Biochemist: The target is the DNA starvation/stationary phase protection protein from Gracilibacteria bacterium.

Target sequence: MMNEETKNLSTSALNHLLAAFTVTAQNARFCHWNVVGPVFEDNHEMFEDLYTFLAESIDEIAERVRALQEFPMSKLADYLTETSLQEYSLPMTAPQMQGAVLKDLEHISDEMHTFIKNTEDDHVTQDLIIGLKKEIEKKAWMFRAMLGK

Starting minibinder: SEPTLKSVSAEFLRSARRLFAAIKRAGLPEPEAQALNRAVNPLILDVDRALREADERGASPEEIQRLKDDVRRKVRALQDAIARAAAENRRRQ

A model of the two together, with the target as the first chain:
């Protein structure tokens, strides 16, 4: 059985990512709904791909918290308090949406780096976070490429 | 002996684990426990960022010692907040 201190670190990291992923998913939906301009179809699809991935990932994170016999953070208000990520507002151009999403994905990836180090005693949680970080970085690369970076 | 960034990181991680355990042991109403738990994550992220930045610039032993002292002060501030919440909760019972 995992000791209480290791479980607390894993649960805290997972709840933080749950909050960050939830806010990012809603920001991706915001961009998906509101993007306009000459690259509309590519952007519309890219934002949808992102929030679809995040929705699946949110479920995996919450279920890992339950597998640790803890209860996941579940209130939207608590997510907004937990993460430093900010909700988007119009007006935003397509490049501004791409840039904001890219910045947020890079921020999440940096936080995941810390959590991977801090969960080394819980190999299953660490492996989950490593796998998600790989996908987050792949998404970030796609947005970076769209911006010509 | 002189602290290293690795030793500061390890000591801090042990302290963070103890902070979470102390919050659970305090038996606080859920809103108070949640507020304290939420304070620990930003500290974890800030300390790790500071340690990585110090490593990147090749921090001197004196800079590493100052960082260690700063981390200890921040941990102590949270320990004190938890203790105050626990004492107030006992008075309410």

Structural biologist: All the structures and binding effects here come from a prediction model, not from laboratory measurement.

Biochemist: What does the replacement A21E do in the binder's first helix?

Structural biologist: Computed binding stays about level. Alanine only grazes the target's N8, and glutamate merely brushes N8 and E4, forming no steady interaction. The starting design remains the template on which mutants are built.

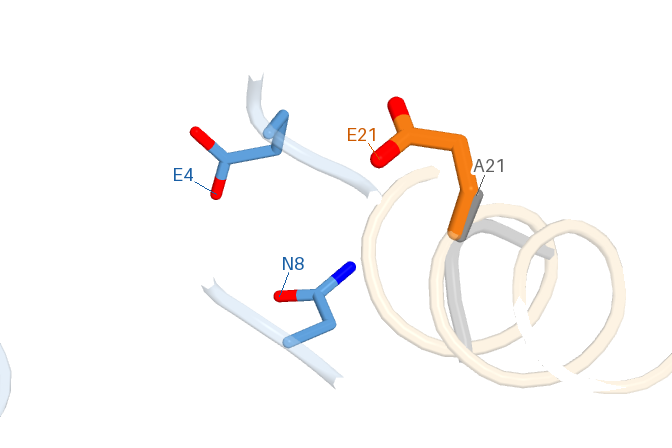
A21E beside target E4 and N8, with the old side chain gray, the new one orange and target residues blue. Dashes in these pictures mark polar contacts in a single prediction; the text goes by what most predictions agree on, which may be fewer bonds.

Biochemist: And I82V, in the third helix?

Structural biologist: Again, computed binding hardly moves. Neither side chain keeps contact with the target, so trimming a methyl group probably goes unnoticed at the interface. We keep isoleucine.

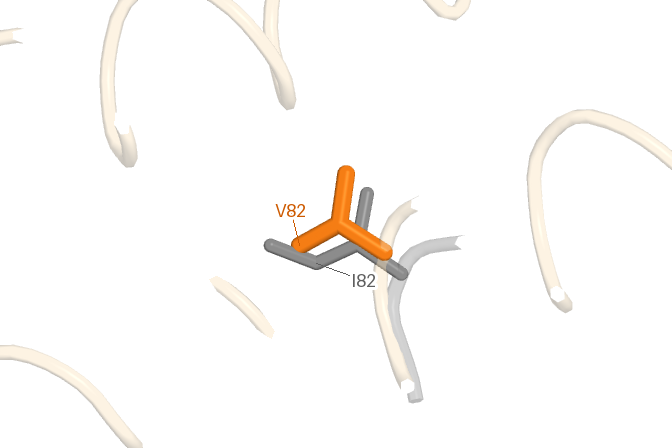
I82V, with no target residue near enough to be drawn.

Biochemist: How does N41G fare in the second helix?

Structural biologist: Computed binding goes down. N41 rests against the target's S12 and hydrogen-bonds to its side chain, its backbone and E82. Glycine has no side chain to do this and can loosen a helix. The model cannot place this mutant reliably, so those explanations are inferences, and N41 stays.

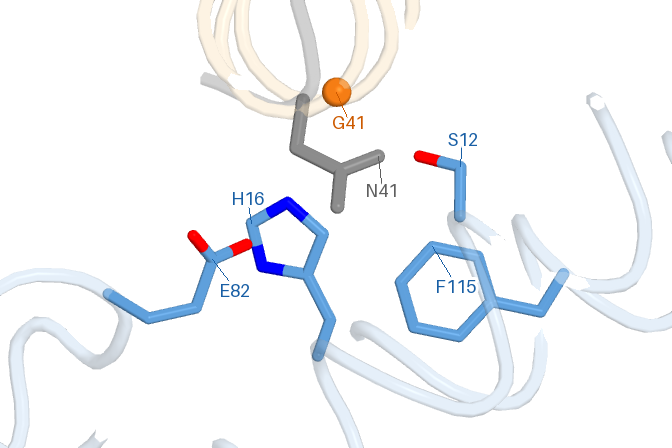
N41G near target S12, H16, E82 and F115.

Biochemist: What about K24A+D48S, in the first and second helices respectively?

Structural biologist: That pair sends computed binding sharply down and is rejected. In the template, K24 forms salt bridges with the target's E4 and E70 and a hydrogen bond with N8. D48 pairs with target K117 and both contacts and hydrogen-bonds to T114. Both charges disappear, but the mutant's docking is uncertain, and we cannot apportion the loss.

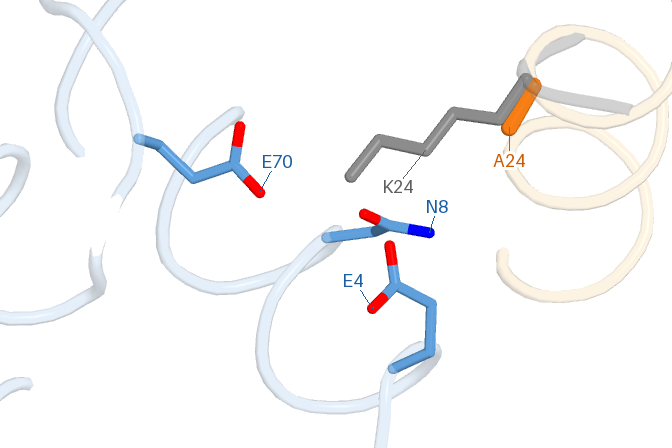
K24A near target E4, N8 and E70, with the mutant overlaid on the template's pose.

Biochemist: Back at position 41, what happens with N41H?

Structural biologist: Computed binding goes down a long way, and no dependable complex emerges. Histidine can form hydrogen bonds, but its ring may not reproduce the amide's fit against target S12 and E82. The template is unchanged.

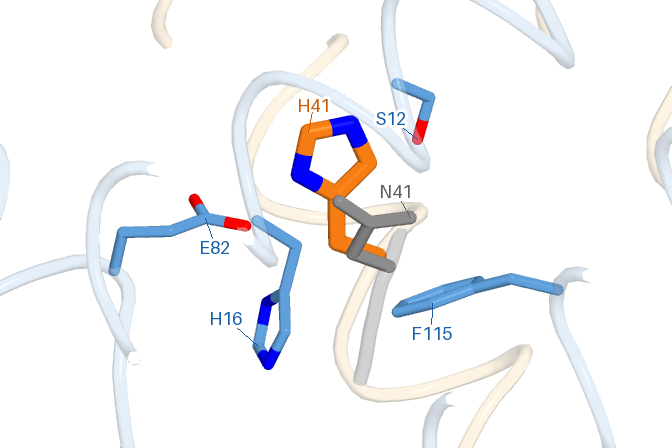
N41H near target S12, H16, E82 and F115.

Biochemist: And D48T by itself?

Structural biologist: It brings a large drop in computed binding, so aspartate stays. Threonine cannot form the salt bridge with target K117, and its branched shape may suit the approach to T114 poorly. The binder's position is again uncertain, but a single replacement here is enough to do serious harm.

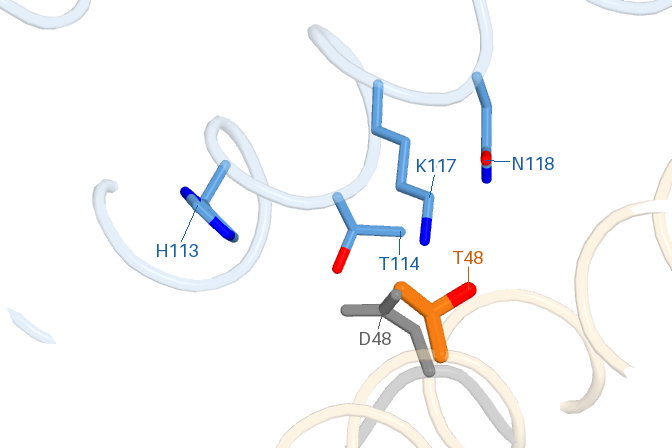
D48T near target H113, T114, K117 and N118.

Biochemist: What does N41Y give?

Structural biologist: Computed binding goes steeply down, with no trustworthy docking. Tyrosine is probably too bulky for the space beside target S12. With glycine and both rings faring worse, the site seems to need a compact polar side chain, and we retain asparagine.

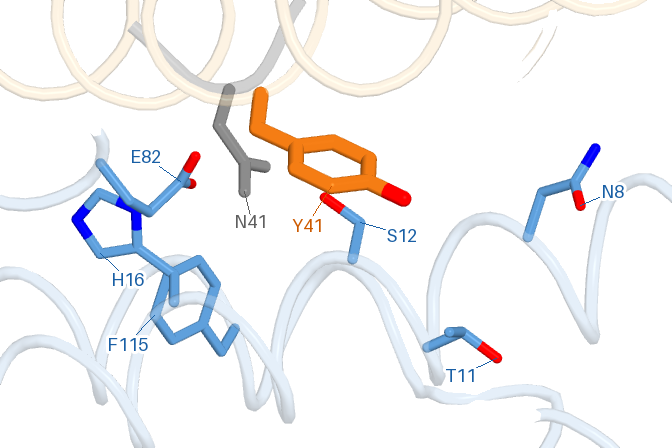
N41Y near target N8, T11, S12, H16, E82 and F115.

Biochemist: How about R17K+A21T, both in the first helix?

Structural biologist: Computed binding goes up, and this mutant becomes the template. Lysine preserves arginine's packing against target E5 and L9 and its salt bridge with D121. Threonine hydrogen-bonds to target N8, which alanine only skimmed. Nearby, the binder's R25 takes over from K24 in pairing with target E4, while binder F20 loses contact with N8. The new hydrogen bond plausibly helps, but neither replacement is tested alone.

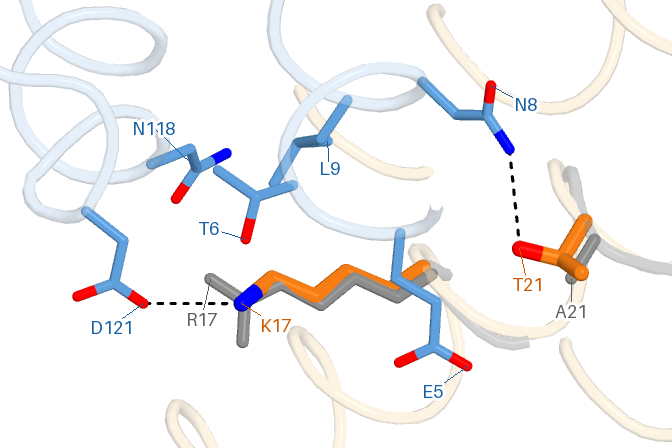
R17K+A21T near target E5, T6, N8, L9, N118 and D121.

Biochemist: What comes of L45I in the second helix?

Structural biologist: Computed binding is essentially unchanged. Both isomers nestle against target E111, T114 and F115, so this patch appears to accept either hydrophobic shape. The binder's T21 also picks up contact with target E5, without evident benefit. Leucine stays.

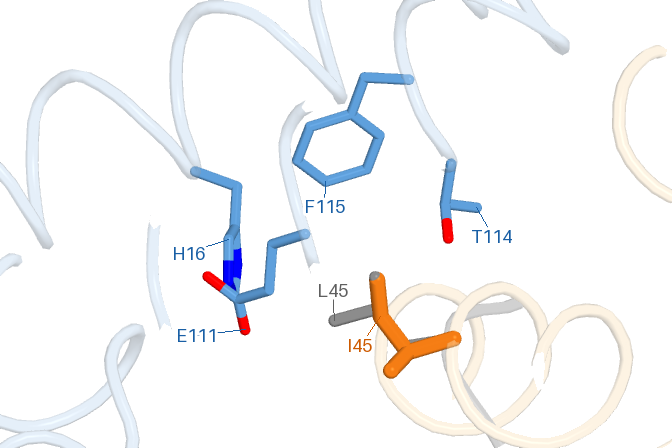
L45I near target H16, E111, T114 and F115.

Biochemist: And P42L, in the same helix?

Structural biologist: Computed binding goes up substantially, giving a new template. Neither residue holds a steady contact with the target, so direct contacts do not explain it. Proline lacks the backbone NH used in helical hydrogen bonding, and leucine may let the helix sit better. Consistent with that, the binder's R38 switches from leaning on target T81 to hydrogen-bonding with the backbone of T81 and E82. The gain comes despite binder E30 approaching the similarly charged target D78.

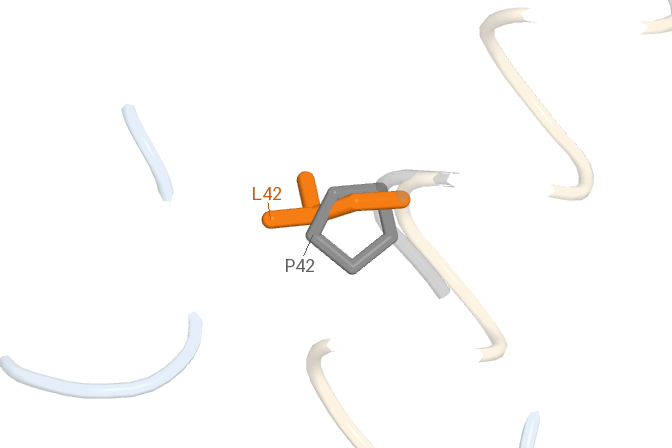
P42L, with no target residue within drawing range.

Biochemist: What does I44A do, a little further along?

Structural biologist: Up goes computed binding, and the template takes this replacement too. Isoleucine only brushes target L9, T114, F115 and N118, and alanine just grazes T114 and N118. Removing bulk may let the surrounding residues settle. The binder's S9 gains a hydrogen bond to target K117, while its L13 and T21 reach target E120 and E5, respectively. Binder R52 also loses an unfavorable approach to the positive K117.

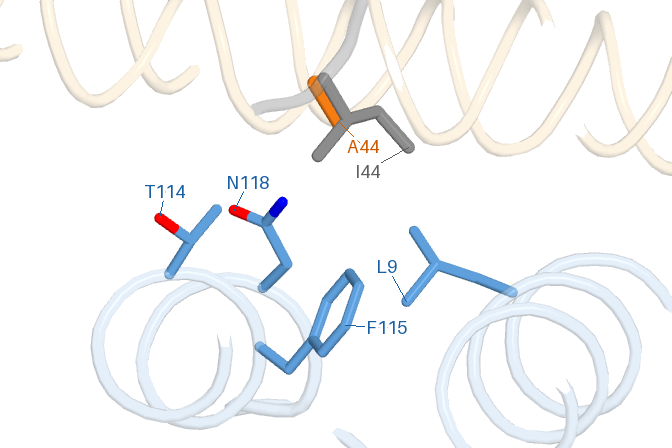
I44A near target L9, T114, F115 and N118.

Biochemist: How does S9Y+L13A turn out in the first helix?

Structural biologist: Computed binding goes down heavily, so neither is kept. Tyrosine trades serine's hydrogen bond to target K117 for packing against it and a hydrogen bond to N118. The binder's L13 lies against target L9, N118 and E120, whereas alanine scarcely reaches L9. Lost leucine packing is a plausible cause, though tyrosine's bulk could also contribute.

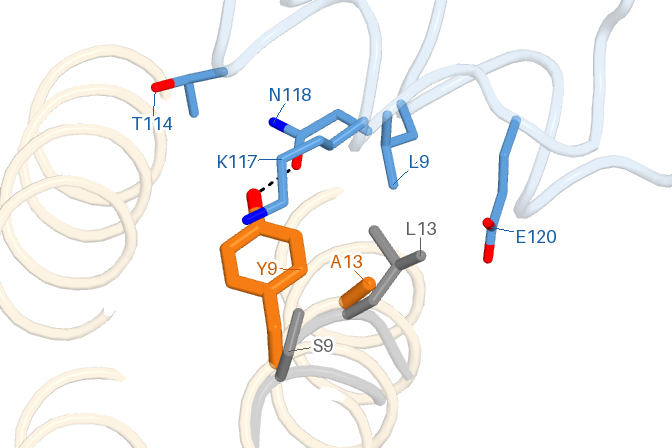
S9Y+L13A near target L9, T114, K117, N118 and E120.

Biochemist: And R38E+R52F in the second helix?

Structural biologist: Computed binding goes far down, and the template stands. Glutamate cannot donate R38's hydrogen bonds to the backbone of target T81 and E82, and it puts negative charge beside E82. Phenylalanine gives up R52's salt bridge with target D110, packing on H113 and hydrogen bond to T114, with nothing steady in return. Both look unsuited to these acidic patches, but their effects cannot be separated.

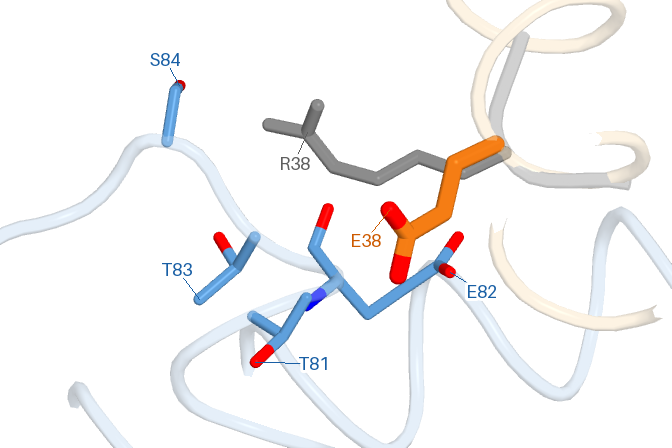
R38E near target T81, E82, T83 and S84.

Biochemist: What about F20M+R25W in the first helix?

Structural biologist: The result is a large fall in computed binding, and both are discarded. Methionine touches the same target residues as phenylalanine, N8, L9 and S12, though a flexible chain may fill the space less well than a ring. Tryptophan loses R25's salt bridge with target E4 and finds no lasting contact. The binder's K24 pairs with E4 again, but that does not rescue the mutant. Either replacement could be responsible.

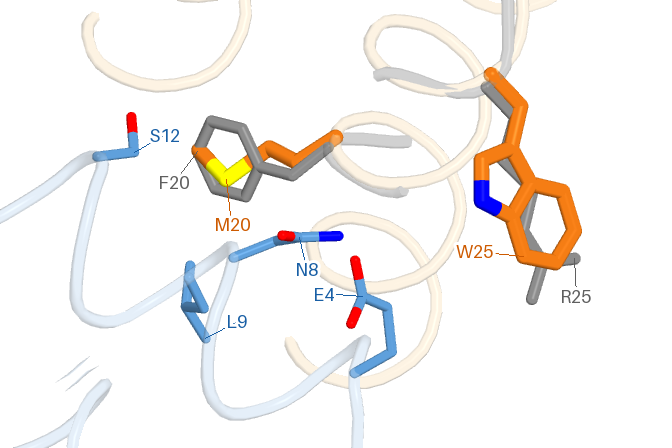
F20M+R25W near target E4, N8, L9 and S12.

Biochemist: And K24N, in that same helix?

Structural biologist: Computed binding holds roughly steady, so the template keeps lysine. K24 pairs with target E70 but also sits near the positive K7. Asparagine gives up both and only skims E4 and N8, so the lost attraction and repulsion may cancel. This hints that D48S drives the loss in K24A+D48S, although the replacement at 24 and the template differ.

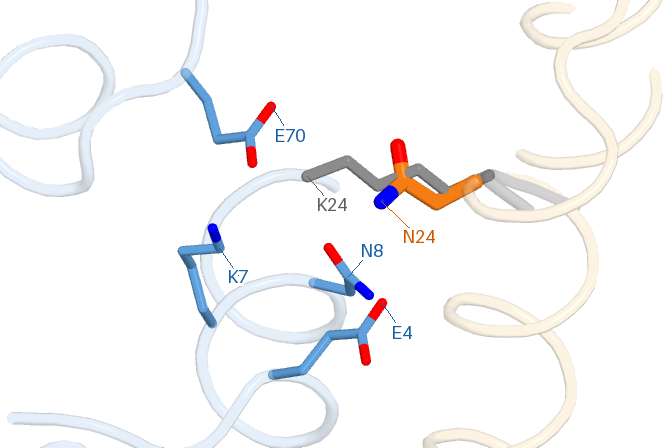
K24N near target E4, K7, N8 and E70.

Biochemist: Which design comes out best overall?

Structural biologist: The one carrying R17K+A21T+P42L+I44A. Its computed binding is far above the starting design's, and its interface is predicted with confidence.

Final sequence: SEPTLKSVSAEFLRSAKRLFTAIKRAGLPEPEAQALNRAVNLLALDVDRALREADERGASPEEIQRLKDDVRRKVRALQDAIARAAAENRRRQ

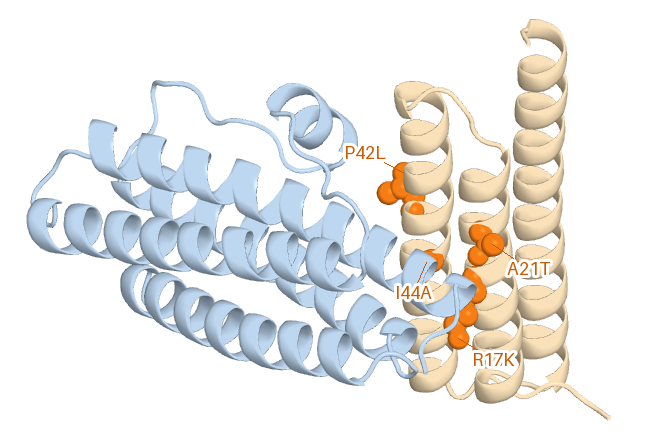
The whole final complex, with the target pale blue, the binder pale orange and side chains that differ from the start as orange spheres.

Biochemist: So what does this target want from a binder?

Structural biologist: The predictions favor two helices that combine hydrophobic packing with well-placed polar groups. The clearest preferences are a compact amide at binder position 41, against target S12, and a carboxylate at 48, beside target T114 and K117. At 45, leucine or isoleucine covers the patch around target F115. Leucine at 42 in place of proline and a small residue at 44 also help, probably indirectly.

Evidence from paired replacements is less specific. It supports binder L13 and F20 packing around target L9, a small S9 by target K117, and T21 hydrogen-bonding to target N8. It also favors positive side chains at binder positions 17, 25, 38 and 52, facing target D121, E4, the T81–E82 backbone and D110, respectively. Positions 24 and 82 tolerate asparagine and valine.

The predictions argue against glycine or rings at 41, losing the charge at 48, proline at 42, and combinations that strip away hydrophobic packing or the arginines facing the target's acidic patches.